Substitutions in a nanobody against a protein adenylyltransferase

The target, a protein adenylyltransferase from Pseudomonadota (possibly one domain of it): MGREIRSVDIAKGGTRFCTCGRIDAEAQKIFDALQKDHWLSGLNKERFCEKLAEYYCELNMIHPFREGNGRVQRIFFEHLALSAGYELDWENVSRDEWIQANIDGVNVNYGPMEKIFKRIVRPL

The starting binder, a nanobody: QVQLVESGGGLVQPGGSLRLSCAASGFSISLYLMTWVRQAPGKGPEWIADIIVGLARERDDSTKGRFTISRDNAKNTLYLQMTSLKPEDTALYYCTAEGWGSTDPDSEDYYRGPGTQVTVSS

Modelled complex:
């Protein structure tokens, strides 16, 4: 999954990013994987949050951003949650916590993001 | 280079239906956040519905259940199916496209069409 792209980029502030020249193709691979995972349907909340965090962080390595504003990415995952029978309530997620969870996710530590999703994911 | 062109507007009676189209060129809509927005004279914009990677969401309570967003990637075209139209739905309807580059503070990856007029006369 994007090995060559990851090895090209030098971390900005200690974080590695994909080059933008391959972003659409690598993103499509993740969307294809989501489709094979049935868009995360049929999962209980705990498993849904685990998978959501993994996919969010995997996609973020392709579409990185610094200042904690992944508007289109967050909207996509809001849509994904709705289609799977959940909603996301961002009310009690601070900017600093969100940024740190995304940084940890780039380093393949999905725990902080999973913790956030467990707090904000709600059944419809 | 990037272009969004809306069509399908016009004059319709209350209770009628219309399908709006937003034809895109210069980029593929498949990975863009596509949104339908309307604006009546003297009023602010209202975000009706959006769709990304085939996952759709209705955003506006006043049109919820009456307006459906969809897309056809092969035709590179976004649609808004409007039913049970009311005089209050009279507005300029336009589409917007926002790419994943919007995570970049530059925001150059945002586009808007000129719109198509919908007039619902009583």
């Amino acid at each position: 999954m994007g090995r060559e792209i990851r090895s090209v980029d030098i971390a900005k502030g200690g974080t590695r990013f994909c080059t933008c020249g391959r972003i659409d193709a690598e993103a499509q691979k993740i969307f294809d994987a989501l489709q094979k995972d049935h868009w995360l349907s049929g999962l209980n909340k705990e498993r849904f949050c685990e998978k959501l965090a993994e996919y969010y962080c995997e996609l973020n390595m392709i579409h990185p951003f610094r200042e904690g504003n992944g508007r289109v990415q967050r909207i996509f995952f809001e849509h994904l949650a709705l289609s799977a029978g959940y909603e996301l309530d961002w009310e009690n997620v601070s900017r600093d916590e969100w940024i740190q969870a995304n940084i940890d996710g780039v380093n393949v530590n999905y725990g902080p993001m999973e913790k956030i999703f467990k707090r904000i994911v709600r059944p419809l | 280079q990037v272009q969004l062109v809306e069509s399908g507007g016009g004059l319709v009676q209350p209770g009628g239906s219309l399908r709006l189209s937003c034809a895109a060129s210069g980029f593929s809509i498949s990975l863009y956040l596509m949104t339908w927005v309307r604006q009546a004279p003297g009023k602010g914009p209202e975000w009706i519905a959006d769709i990304i990677v085939g996952l759709a969401r209705e955003r506006d309570d006043s049109t919820k259940g009456r307006f459906t967003i969809s897309r056809d990637n092969a035709k590179n075209t976004l649609y808004l199916q409007m039913t049970s139209l009311k005089p209050e739905d009279t507005a300029l309807y336009y589409c917007t496209a926002e790419g994943w580059g919007s995570t970049d503070p530059d925001s150059e990856d945002y586009y808007r069409g000129p719109g198509t007029q919908v007039t619902v006369s009583s």

The site is mostly helical, with hydrophobic target residues such as F31, W39, V72 and F76 alongside charged ones such as D24, R71 and E78. Numbering is sequential along each chain and follows no antibody scheme. All structures and outcomes here are computed, not measured. Each variant is compared with its parent sequence, the best design up to that point.

Would L55F tighten or loosen the grip on the target? In the binder's CDR2, L55 rests against target W39, F76, H79 and L80.

Prediction: Loosen it. Phenylalanine keeps those neighbours and adds target S83, but the binder shifts, suggesting that the ring is too bulky for the space.

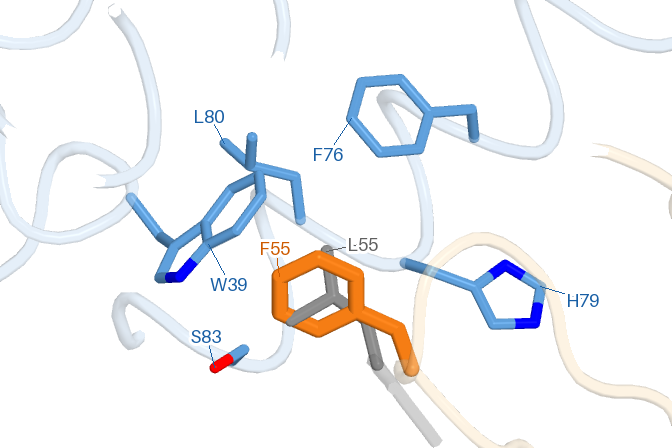
L55F beside target W39, F76, H79, L80 and S83, with the old side chain gray, the new one orange and target residues blue. In every panel, a dashed line is a polar contact in that particular model; some don't hold up in repeat predictions, and the text doesn't count them.

Is L31F a substitution I'd regret ordering? Binder L31, in CDR1, touches target D24 and F31.

Prediction: Not really; expected binding is about the same. The pose moves, but the ring meets the same residues, so its extra size seems to add little. Leucine stays.

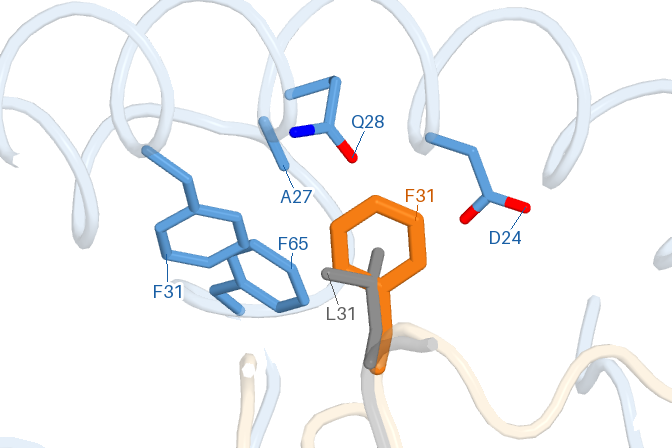
L31F near target D24, A27 and F31, with the old binder laid onto the new pose.

Does T103V leave the target more firmly bound? Binder T103, in CDR3, only grazes target N69 and G70.

Prediction: No, about as firmly. Valine merely brushes target C18 in a shifted pose, so this position is probably peripheral. Threonine stays.

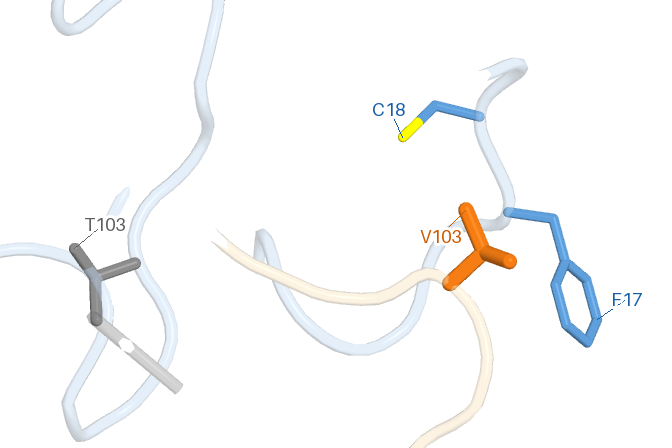
T103V near target F17 and C18, with the old binder laid onto the new pose.

What does E98R mean for target engagement? Binder E98, in CDR3, forms a salt bridge with target R71 and lies against V72.

Prediction: Probably no change. Arginine keeps the V72 contact but puts a positive charge near R71. The binder repositions, which may offset the repulsion. The substitution is not kept.

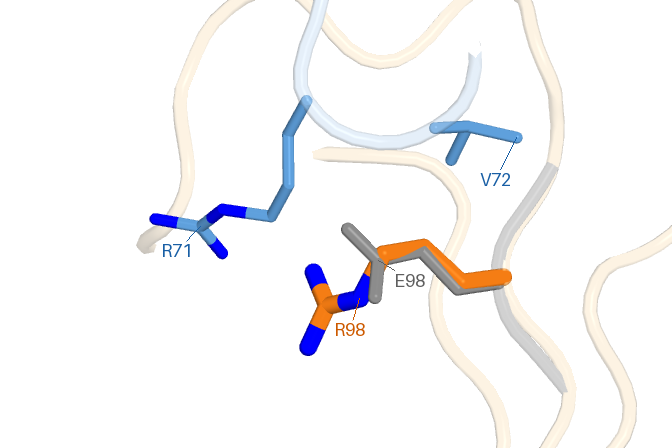
E98R beside target R71 and V72, with the old binder laid onto the new pose.

If built, would L33I beat the parent sequence at binding? Binder L33, in CDR1, sits against target V72 and I75.

Prediction: Probably not; it would fall far short. No reliable placement of the binder emerges, so its contacts cannot be read. Isoleucine branches closer to the backbone and may fit poorly here.

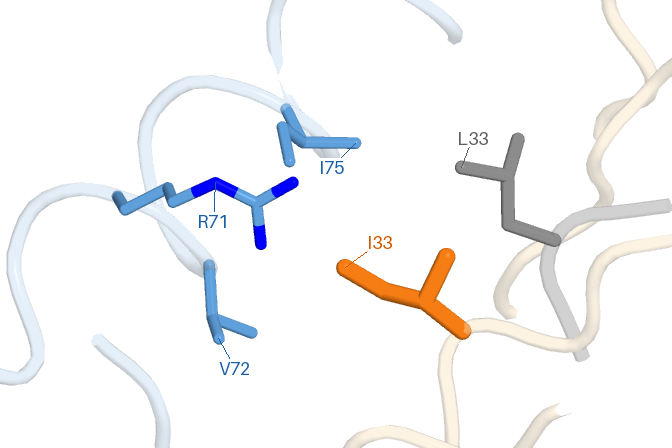
L33I with target R71, V72 and I75.

Would W100N tighten or loosen the grip? Binder W100, in CDR3, nestles among target F31, L59, H63, V72, Q73 and F76.

Prediction: Loosen it. The pose changes, and asparagine only skims target P64 and F65. A small polar amide presumably cannot fill this largely hydrophobic pocket.

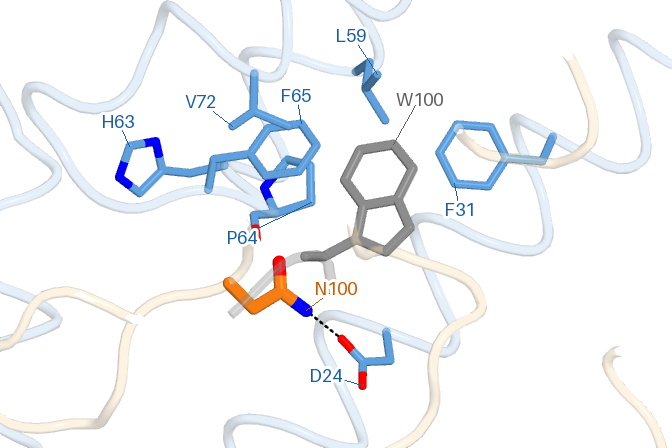
W100N with target F31, L59, H63, P64, F65 and V72.

Would I regret ordering G101F? Binder G101, in CDR3, has no lasting contact with the target.

Prediction: No, modelled binding improves. In an adjusted pose, the ring meets target I23, A27, I62 and H63, while binder W100 gains a hydrogen bond to target Q73. Covering this mostly nonpolar patch likely explains the gain. G101F joins the parent sequence.

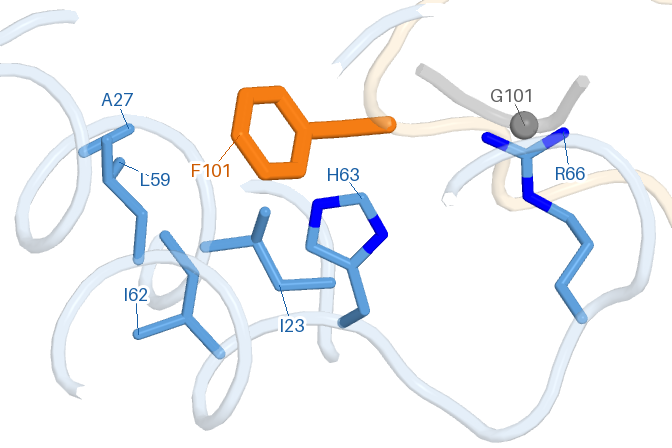
G101F among target I23, A27, I62 and H63, with the old binder laid onto the new pose.

With binder F101 in place, does E98R hold the target more firmly? Binder E98 still pairs with target R71 and touches V72.

Prediction: No, less firmly. The V72 contact survives, but the salt bridge goes, as does the hydrogen bond from binder W100 to target Q73. This parent may be less able than the earlier one to accommodate the charge reversal.

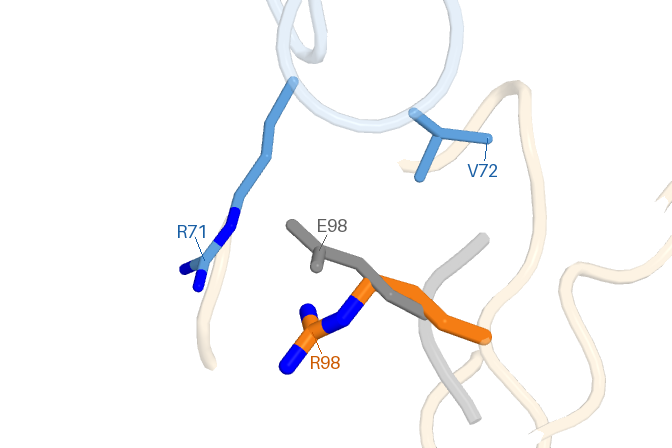
E98R beside target R71 and V72.

How does V53L affect engagement? Binder V53, in CDR2, leans on target F31 and F76.

Prediction: Probably no change. The binder moves and leucine reaches the same rings, apparently adding nothing useful. Valine stays.

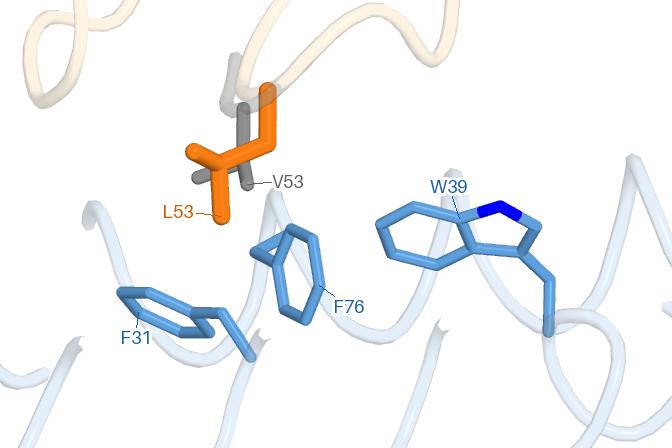
V53L with target F31, W39 and F76.

Would an R57K variant outdo the parent sequence? Binder R57, in CDR2, forms a salt bridge with target E78, hydrogen-bonds to H79 and lies along H79 and L82.

Prediction: Most likely, yes. Lysine stays against H79 and L82 but loses both the salt bridge and the hydrogen bond, so the contacts do not explain the gain. R57K is carried forward with G101F.

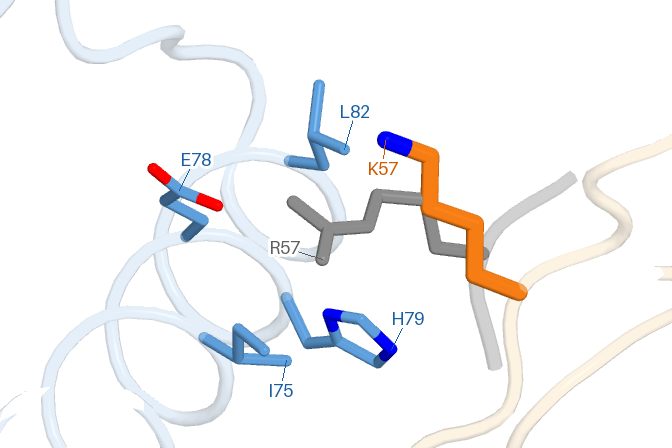
R57K with target I75, E78, H79 and L82.

Would F101G tighten or loosen the hold? Binder F101 here touches target I23, A27 and H63.

Prediction: Loosen it. Glycine makes no stable contact, the pose shifts, and binder W100 loses its hydrogen bond to target Q73. The ring appears to supply packing and may also steady its neighbour.

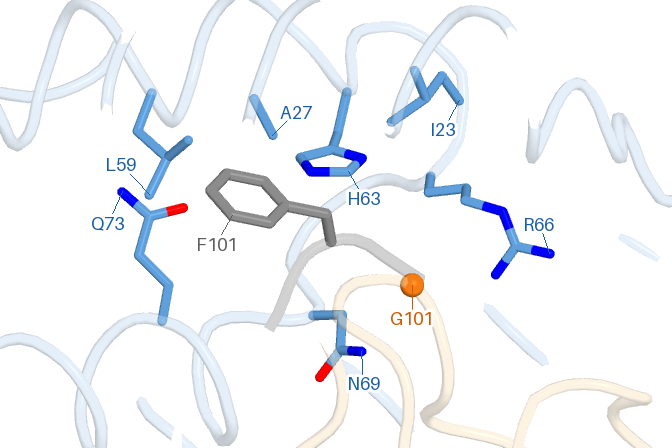
F101G with target I23, A27, H63 and Q73.

Is S30W an order I'd regret? Binder S30, in CDR1, makes no consistent contact with the target.

Prediction: No, it is expected to improve binding. Tryptophan hydrogen-bonds to target D24 and spreads over D24, A27, Q28 and F31. As the pose adjusts, binder F101 trades target A27 for I62. A broad ring with a hydrogen-bond donor seems to suit this partly polar helix face. The parent sequence becomes S30W/R57K/G101F.

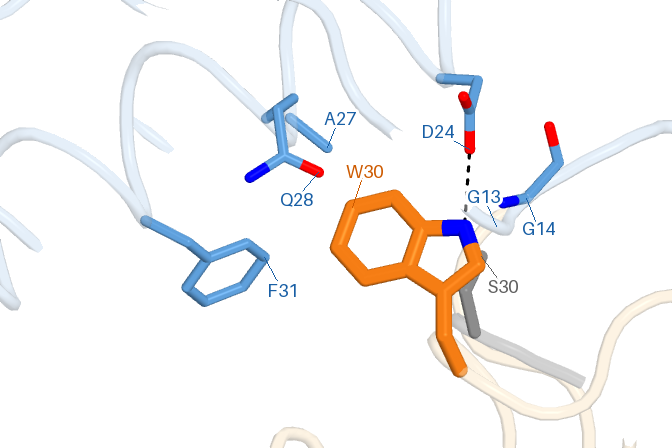
S30W with target D24, A27, Q28 and F31.

Is the target bound more firmly after I52F? Binder I52, in CDR2, contacts target F76 and H79.

Prediction: No, far less firmly. Phenylalanine keeps F76 but exchanges H79 for target V72. Binder L33 loses its own contact with V72, and binder E98 loses a hydrogen bond to target N69. The ring probably crowds its neighbours out of position.

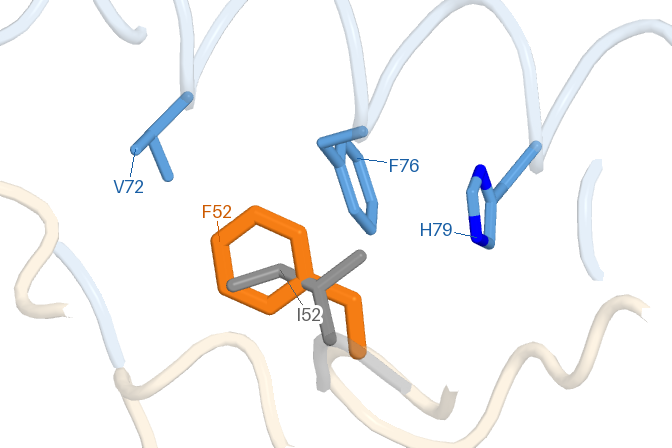
I52F with target V72, F76 and H79.

What is the consequence of W30G for engagement? Binder W30 covers target D24, A27, Q28 and F31 and hydrogen-bonds to D24.

Prediction: Probably weaker engagement. Glycine retains none of this. Binder L31 picks up target D24 and binder F101 picks up target A27, but these apparently cannot replace the tryptophan.

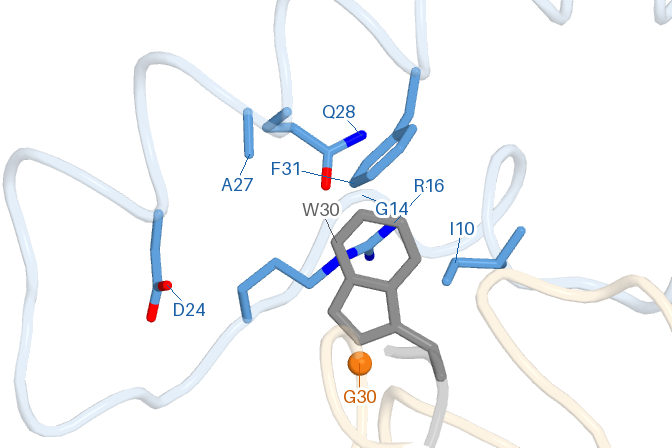
W30G with target D24, A27, Q28 and F31.

Built on the parent sequence that carries W30, would F101G bind better? Binder F101 now rests on target I23, I62 and H63.

Prediction: Probably not; it would fall short. Glycine only brushes target P64. Binder D50 gains packing against target H79, but binder W30 loses its packing against target D24, and binder E98 and G99 lose hydrogen bonds to target N69. Again the ring seems to support contacts beyond its own.

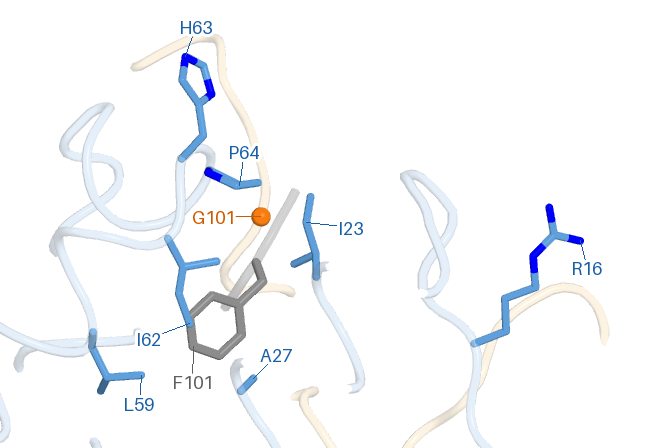
F101G with target I23, I62, H63 and P64.

Would W30R tighten or loosen the grip? Binder W30 lies across target D24, A27, Q28 and F31, with its hydrogen bond to D24.

Prediction: Loosen it. In a shifted pose, arginine offers only a hydrogen bond to target Q28, while binder L31 and F101 reach target D24 and A27, respectively. Length and hydrogen bonding seem insufficient without the broad aromatic face.

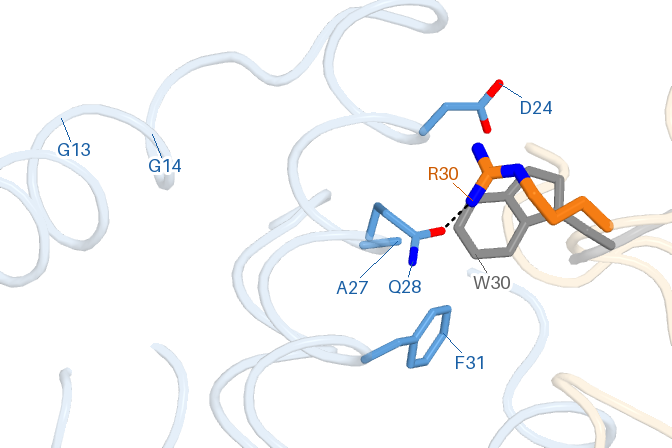
W30R with target D24, A27, Q28 and F31.

Would I regret ordering W100Q? Binder W100 sits among target F31, L59, V72, Q73 and F76, hydrogen-bonds to Q73 and pairs backbone to backbone with N69.

Prediction: Probably; computed binding gets worse. The binder moves and glutamine lies against target R66 instead. Binder L33 leaves target V72, and binder E98 and G99 lose their hydrogen bonds to target N69. As with asparagine, an amide seems a poor match for the pocket.

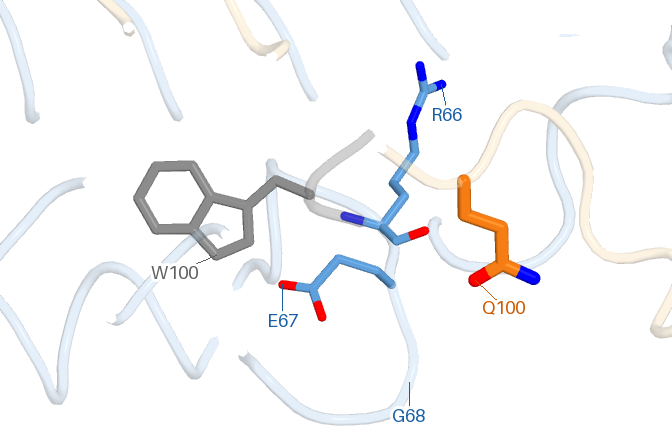
W100Q near target R66, E67 and G68, with the old binder laid onto the new pose.

The best design overall is S30W/R57K/G101F, which has a confidently modelled interface and is predicted to bind far better than the start: QVQLVESGGGLVQPGGSLRLSCAASGFSIWLYLMTWVRQAPGKGPEWIADIIVGLAKERDDSTKGRFTISRDNAKNTLYLQMTSLKPEDTALYYCTAEGWFSTDPDSEDYYRGPGTQVTVSS

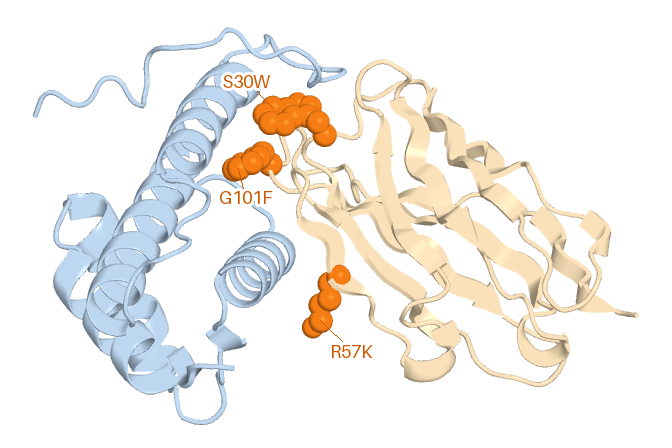
The whole final complex, with the target pale blue, the binder pale orange and the side chains of S30W/R57K/G101F as orange spheres.

What does this target want from a binder? The predictions favor aromatic side chains at binder positions 30, 100 and 101: tryptophan at 30 along the target helix from D24 to F31, tryptophan at 100 in the pocket lined by target F31, L59, V72 and F76, and phenylalanine at 101 against target I23, I62 and H63. Around these, they favor keeping the binder's aliphatic L33, I52 and L55, with glutamate at 98 facing target R71 and, for unclear reasons, lysine over arginine at 57.

Binder positions 31, 53 and 103 each tolerate the one substitution tried, without gain. The predictions argue against glycine at 30 or 101, arginine at 30, amides at 100, phenylalanine at 55, and arginine at 98 once F101 is present. The largest predicted losses come from L33I and I52F, which suggests that along the target helix from V72 to H79 a hydrophobic side chain also needs a matching shape.